The target is a bacterial RNA-binding S4 domain-containing protein.

Target sequence: MRDVEVVKVPVELYKILKFEGLVSSGAEAKAVIAEGQVKVNGEVEIQKRKKIIPNDIVEFGAEKLRIVLP

Starting nanobody, numbered sequentially along the chain: EVQLVESGGGLVQPGGSLRLSCAASGYSVSTNSVGWYRQAPGKGREFVAAIDRNGDTLYADSVKGRFTISRDNSKNTVYLQMNSLRAEDTAVYYCAATRTLLSPPEYWGQGTQVTVSS

Predicted complex (target, then binder):
Amino acid sequence: MRDVEVVKVPVELYKILKFEGLVSSGAEAKAVIAEGQVKVNGEVEIQKRKKIIPNDIVEFGAEKLRIVLP
Amino acid sequence: EVQLVESGGGLVQPGGSLRLSCAASGYSVSTNSVGWYRQAPGKGREFVAAIDRNGDTLYADSVKGRFTISRDNSKNTVYLQMNSLRAEDTAVYYCAATRTLLSPPEYWGQGTQVTVSS
Repeated sequence: MRDVEVVKVPVELYKILKFEGLVSSGAEAKAVIAEGQVKVNGEVEIQKRKKIIPNDIVEFGAEKLRIVLP
Repeated sequence: EVQLVESGGGLVQPGGSLRLSCAASGYSVSTNSVGWYRQAPGKGREFVAAIDRNGDTLYADSVKGRFTISRDNSKNTVYLQMNSLRAEDTAVYYCAATRTLLSPPEYWGQGTQVTVSS
């Protein structure tokens, strides 16, 4: 698990995937979320625009990210 | 060495427009991320906008619909078009080198003053 400092919160879940480079596009980010491939705080999250706040943990594939403020 | 040089600041009336430029050297805007931040007197620096190598953008909620970030790869320059300016947009605007659209800056420019006053 790694900490990811973000300059703007809240931030939508699909943007985390897109801007951290875990997927190649916003459309791919939304697709993998809708398909149930992403967890937030240990639970599968299908809401593409789920608002992520500091200390939320996002999991996708081998990546496990804790979202933090600078 | 990375250098970011902002220009285009000035005095403008409320409702007016201004275009800021950030000329980069030692840092390619076509393969990296660049952001704009601003600092009003007595406040910390706040995120304004960013653009990444794919052309994807992120905006602070307070500027969405009024500001547009863009780049010209041939000039290695990033722009911030500011429309419908308000007094609360008064600040020193900084160009910043970032790893991603969401990441804190690694390098800063010197800043350019924008003053919105009637």

All structures and binding outcomes here are computed predictions, and none comes from an experiment.

## Mutant 1: position 104

With glutamate in place of Pro104, in the nanobody's CDR3 loop, predicted affinity decreases. The parent sequence, for now the starting design, has no reliable placement on the target, and neither does the mutant, so no contacts explain the drop.

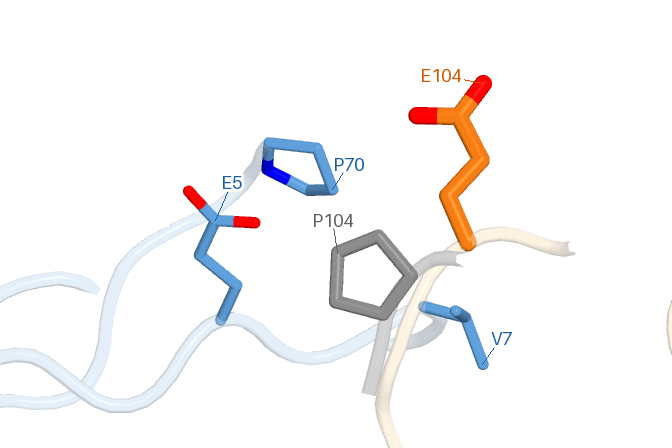
Glutamate in place of Pro104, with target Glu5, Val7 and Pro70; close-ups show old side chains in gray, new ones in orange and target residues in blue. Dashes in these pictures mark polar contacts in a single prediction; the text follows the consensus of the predictions, so the two can differ.

## Mutant 2: positions 56, 100 and 103

Alanine in place of Asp56 in CDR2 comes with glutamate in place of Thr100 and lysine in place of Ser103 in CDR3. Predicted affinity decreases. The charges on both loops change, but the binding position remains uncertain and the cause cannot be traced.

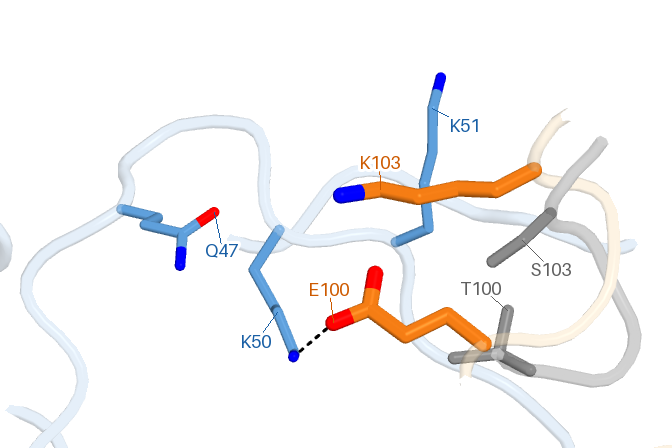
Glutamate at 100 and lysine at 103, with target Gln47, Lys50 and Lys51 and the old binder laid onto the new pose.

## Mutant 3: positions 98 and 101

Serine in place of Thr98 and proline in place of Leu101, both in CDR3, bring a large increase in predicted affinity. The nanobody now settles into a defined position, with Pro101 against the target's Phe19 and Ser98 making no lasting contact. Proline offers a nonpolar ring and may stiffen the loop into a useful shape, though the two effects of this pair cannot be separated. Both mutations enter the parent sequence.

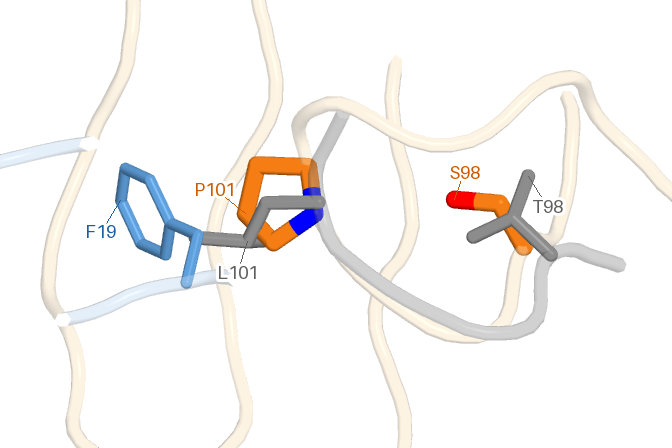
Serine at 98 and proline at 101, with target Phe19.

## Mutant 4: positions 99 and 104

This mutant has aspartate in place of Arg99 and leucine in place of Pro104, and its predicted affinity decreases. Arg99 only grazes the target's Glu20, and aspartate loses even that touch, perhaps because the two acids repel. Leu104 keeps proline's contacts with target Val7 and Pro70 but gives up Glu5. Either mutation could be responsible.

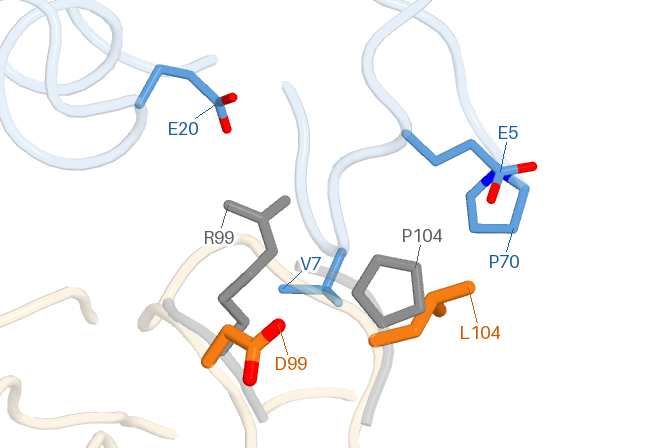
Aspartate at 99 and leucine at 104, with target Glu5, Val7, Glu20 and Pro70.

## Mutant 5: position 102

Phenylalanine in place of Leu102 decreases predicted affinity. This CDR3 leucine nestles among the target's Val6, Val11, Ile16 and Phe19, while its backbone hydrogen-bonds to that of Val7. Phenylalanine keeps all of this and also reaches target Val4 and Glu20, but the nanobody's Tyr37 loses its hold on Val7. The ring may be too bulky for a hydrophobic patch that leucine already fits.

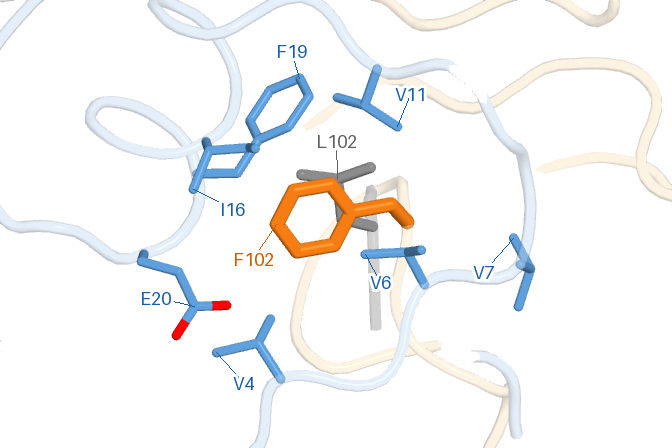
Phenylalanine at 102, with target Val4, Val6, Val7, Val11, Ile16, Phe19 and Glu20.

## Mutant 6: position 105

Putting arginine in place of Pro105 causes a steep decrease in predicted affinity. The proline only brushes the target's Val7, yet the mutant has no dependable binding position. Proline may matter for the shape of CDR3, or a long, charged side chain may sit badly near the valine.

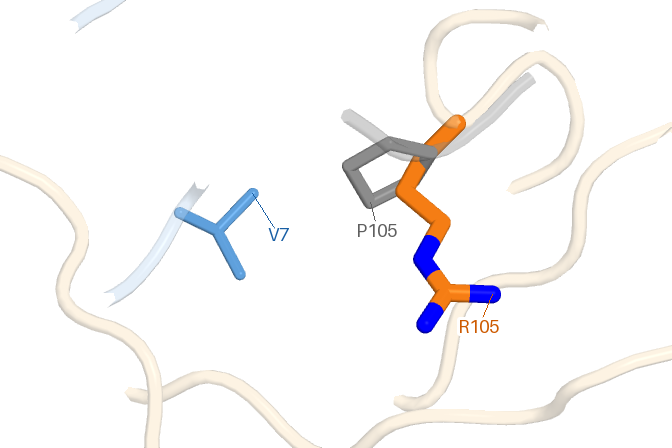
Arginine at 105, with target Val7 and the mutant laid onto the parent's pose.

## Mutant 7: positions 52, 54 and 100

Here asparagine goes in place of Asp52, glycine in place of Asn54 and serine in place of Thr100. Predicted affinity decreases sharply, and the placement becomes uncertain. In the parent sequence, Asp52 in CDR2 forms a salt bridge with the target's Lys18, which Asn54 lightly touches. Asp52 and Thr100 both rest on target Phe19. Neutralizing the aspartate is a plausible cause, though it is not tested alone.

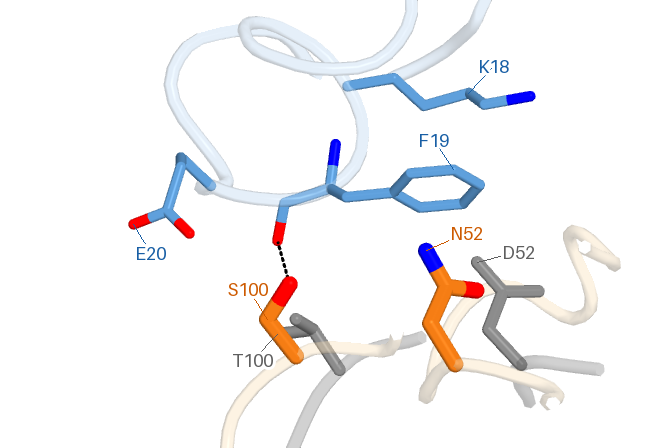
Asparagine at 52 and serine at 100, with target Lys18, Phe19 and Glu20.

## Mutant 8: position 103

With proline in place of Ser103, the decrease in predicted affinity is large. Serine makes only glancing contact with target Glu5, Val7 and Glu20, but the mutant no longer docks reliably. Proline restricts the backbone and may disturb neighboring Leu102, with its hydrogen bond to the target.

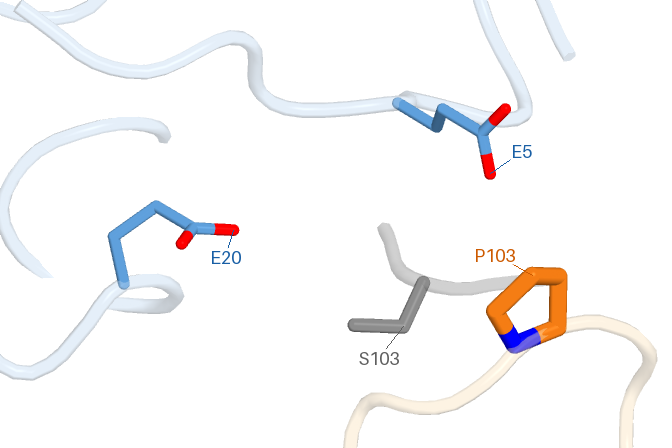
Proline at 103, with target Glu5 and Glu20 and the mutant laid onto the parent's pose.

## Mutant 9: position 54

Aspartate in place of Asn54 increases predicted affinity. A faint contact with the target's Lys18 becomes a salt bridge, so a side chain of nearly the same shape now supplies a complementary charge, which probably explains the gain.

Elsewhere, the nanobody's Thr57 gains a backbone hydrogen bond to target Lys15, its Lys64 moves away from that like charge, and its Asp56 loses some packing on Lys18. Asp54 joins the parent sequence.

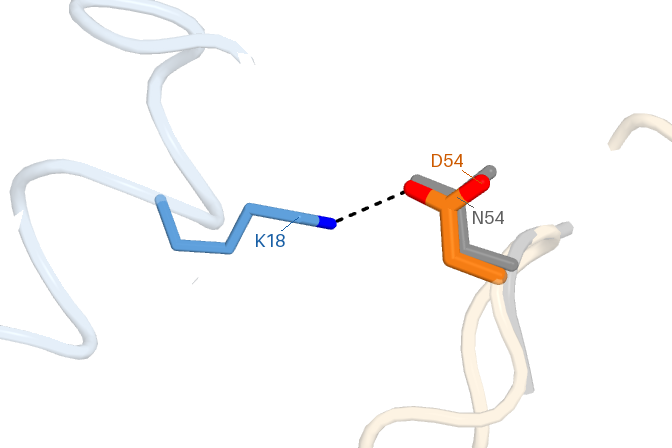
Aspartate at 54, with target Lys18.

## Mutant 10: positions 101 and 104

Isoleucine in place of Pro101, together with phenylalanine in place of Pro104, greatly decreases predicted affinity. The prolines lie against the target, the first on Phe19 and the second on Glu5 and Val7. Their replacements are hydrophobic too, yet the complex becomes ill defined, suggesting that loop shape or fit counts for more than added nonpolar surface.

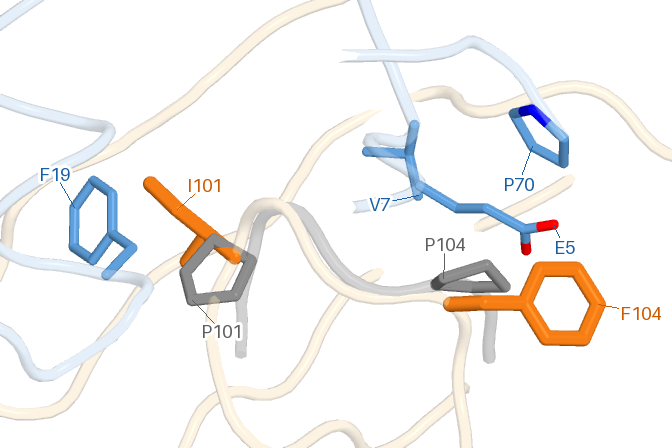
Isoleucine at 101 and phenylalanine at 104, with target Glu5, Val7, Phe19 and Pro70.

## Mutant 11: positions 54 and 58

CDR2 receives glutamine in place of Asp54 and glutamate in place of Leu58. Predicted affinity decreases markedly. Gln54 holds the target's Lys18 with a hydrogen bond instead of a salt bridge, and Glu58 leaves leucine's spot on target Lys8 to pair with Lys15.

The nanobody also loses the contacts of Asp56 with target Phe19, Thr57 with Lys15 and Asp61 with Lys8. New ones, from Arg99 to target Glu20 and Leu102 to Lys8, apparently fail to compensate.

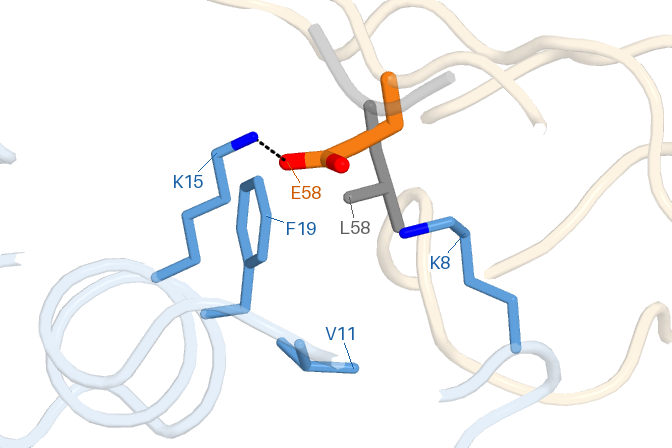
Glutamate at 58, with target Lys8, Val11, Lys15 and Phe19.

## Mutant 12: positions 54, 56 and 58

Tryptophans in place of Asp54 and Asp56, with methionine in place of Leu58, produce a large decrease in predicted affinity. Both aspartates form salt bridges with the target's Lys18, and Leu58 leans on its Lys8. The mutant has no settled position, probably because bulky neutral rings crowd the site and cannot balance the lysine's charge.

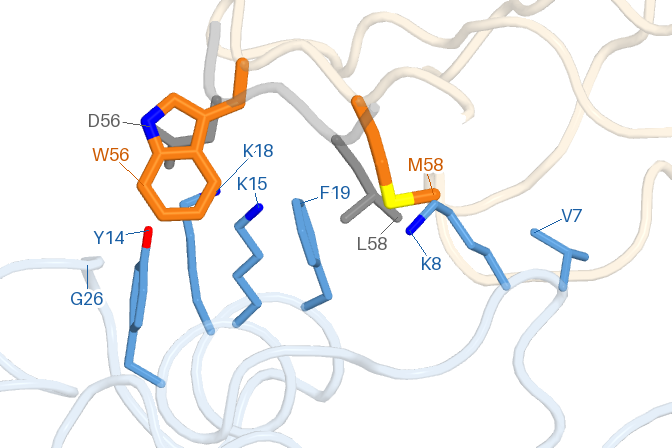
Tryptophan at 56 and methionine at 58, with target Val7, Lys8, Tyr14, Lys15, Lys18, Phe19 and Gly26.

## Mutant 13: positions 52 and 104

When glutamate goes in place of Asp52 and methionine in place of Pro104, predicted affinity decreases steeply and the docking turns unreliable. Glutamate keeps the charge but may be too long to fit between target Lys18 and Phe19. Methionine could equally upset the fit that proline has on target Glu5 and Val7.

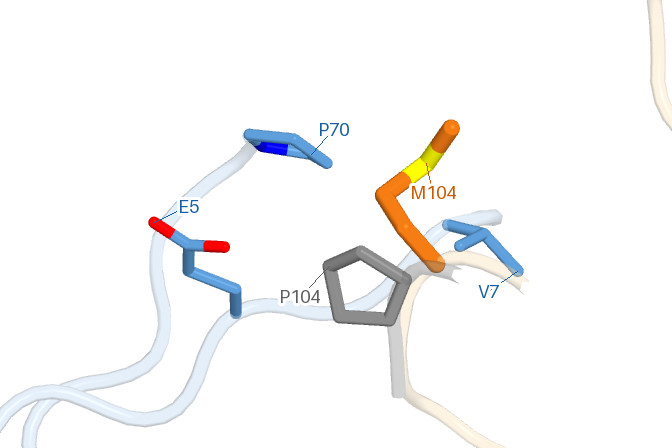
Methionine at 104, with target Glu5, Val7 and Pro70.

## Mutant 14: positions 28, 33 and 100

Threonines in place of Ser28 and Ser33 in CDR1 accompany serine in place of Thr100, and predicted affinity increases. Neither CDR1 position contacts the target steadily before or after, and Ser100 rests on target Phe19 as threonine did. The nanobody's Arg99 gains a salt bridge with target Glu20, perhaps through a small loop adjustment, but the mutated residues' own contacts do not explain the gain. All three mutations are carried forward.

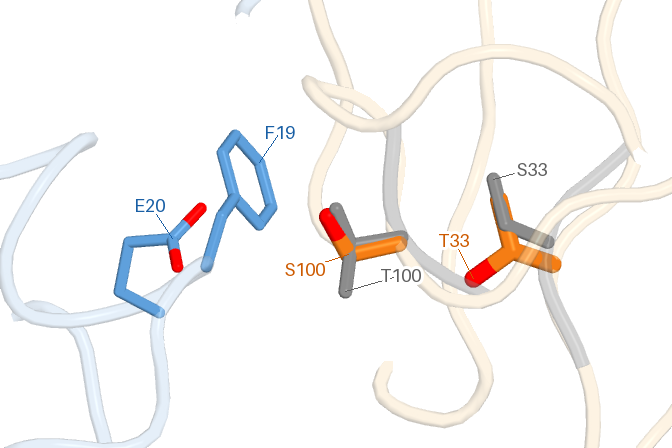
Threonine at 33 and serine at 100, with target Phe19 and Glu20.

## Mutant 15: positions 52 and 59

With tryptophan in place of Asp52 and glutamate in place of Tyr59, predicted affinity decreases heavily. Trp52 still meets the target's Phe19 but cannot form the salt bridge with Lys18, and the nanobody's Asp56 loses contact with Phe19. Position 59 skims target Lys8 either way, making position 52 the likelier cause.

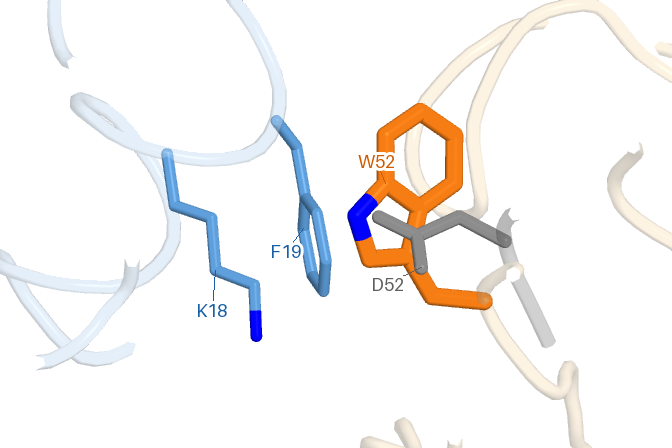
Tryptophan at 52, with target Lys18 and Phe19.

## Mutant 16: position 100

Restoring threonine in place of Ser100 leaves predicted affinity essentially unchanged. Both small side chains sit against the target's Phe19, so the extra methyl group seems unimportant. This suggests that mutant 14 owes its gain to one or both CDR1 mutations. The parent sequence keeps serine.

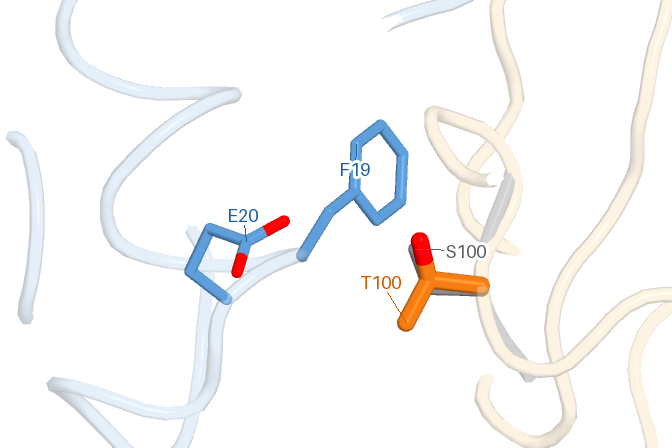
Threonine at 100, with target Phe19 and Glu20.

## Mutant 17: positions 59 and 104

This mutant carries phenylalanine in place of Tyr59 and serine in place of Pro104. Predicted affinity holds about steady. Phe59 gains a backbone hydrogen bond to the target's Lys8, while Ser104 trades proline's packing on target Glu5 and Val7 for light touches on Val7 and Pro70. The nanobody's Arg99 loses its salt bridge. Gains and losses may cancel, and the parent sequence stays as it is.

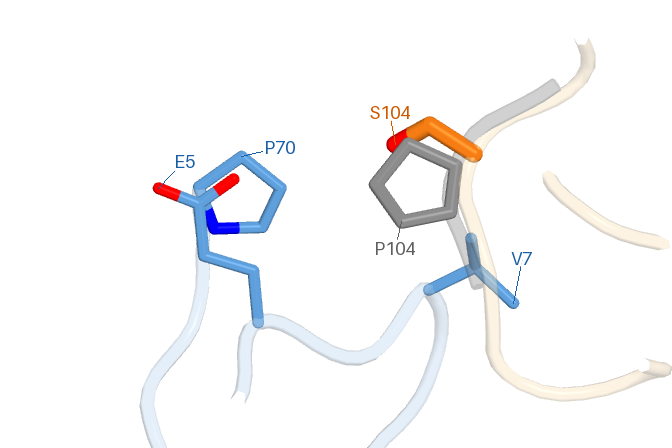
Serine at 104, with target Glu5, Val7 and Pro70.

## Mutant 18: positions 57, 99 and 103

Serine in place of Thr57, lysine in place of Arg99 and glycine in place of Ser103 together decrease predicted affinity by a wide margin. Ser57 keeps the backbone hydrogen bond to target Lys15, and Gly103 still grazes target Glu5 and Val7, but Lys99 does not hold Glu20. Mutant 17 loses that bridge with no net cost, so more may be at work. The nanobody's Ser100 and Pro104 also lose their packing, possibly because glycine loosens CDR3.

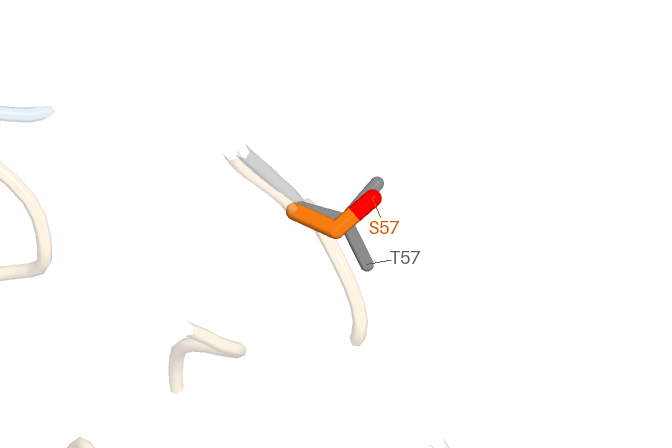
Serine at 57, with no target residue close enough to be drawn.

## What this target wants

The best design is mutant 14, whose predicted affinity is far above that of the start and whose modelled interface is well defined. It carries Thr28, Thr33, Asp54, Ser98, Ser100 and Pro101.

Final sequence: EVQLVESGGGLVQPGGSLRLSCAASGYTVSTNTVGWYRQAPGKGREFVAAIDRDGDTLYADSVKGRFTISRDNSKNTVYLQMNSLRAEDTAVYYCAASRSPLSPPEYWGQGTQVTVSS

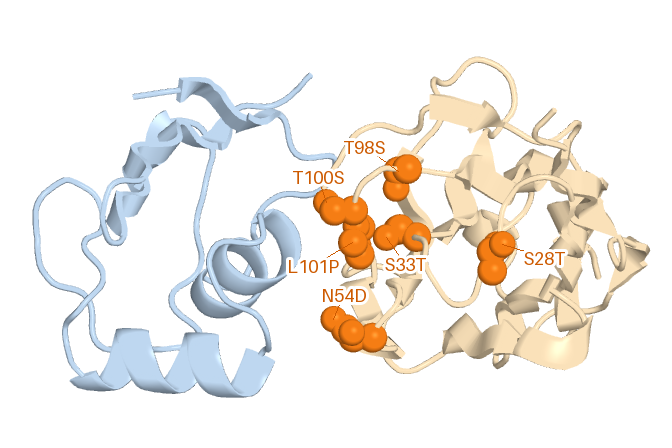
The whole final complex, with the target in pale blue, the binder in pale orange and side chains that differ from the start as orange spheres.

The predictions favor short acidic side chains in CDR2, where Asp52, Asp54 and Asp56 all pair with the target's Lys18. The backbone of Thr57 holds target Lys15. Leu58 and the framework's Phe47 and Asp61 surround target Lys8, with Phe47 also covering Val7.

In CDR3, they favor a compact, largely nonpolar fit. Leu102 occupies the patch formed by target Val6, Val11, Ile16 and Phe19 and pairs its backbone with Val7. Pro101 and a serine or threonine at 100 rest on Phe19. Pro104 covers target Glu5 and Val7, and Arg99 reaches Glu20, though both contacts can weaken without net loss alongside Phe59.

The predictions disfavor phenylalanine at 102, proline at 103 and arginine at 105. Combinations that replace a CDR2 aspartate or put a larger side chain at 104 also fare poorly, although their mutations are not tested separately in the docked complex.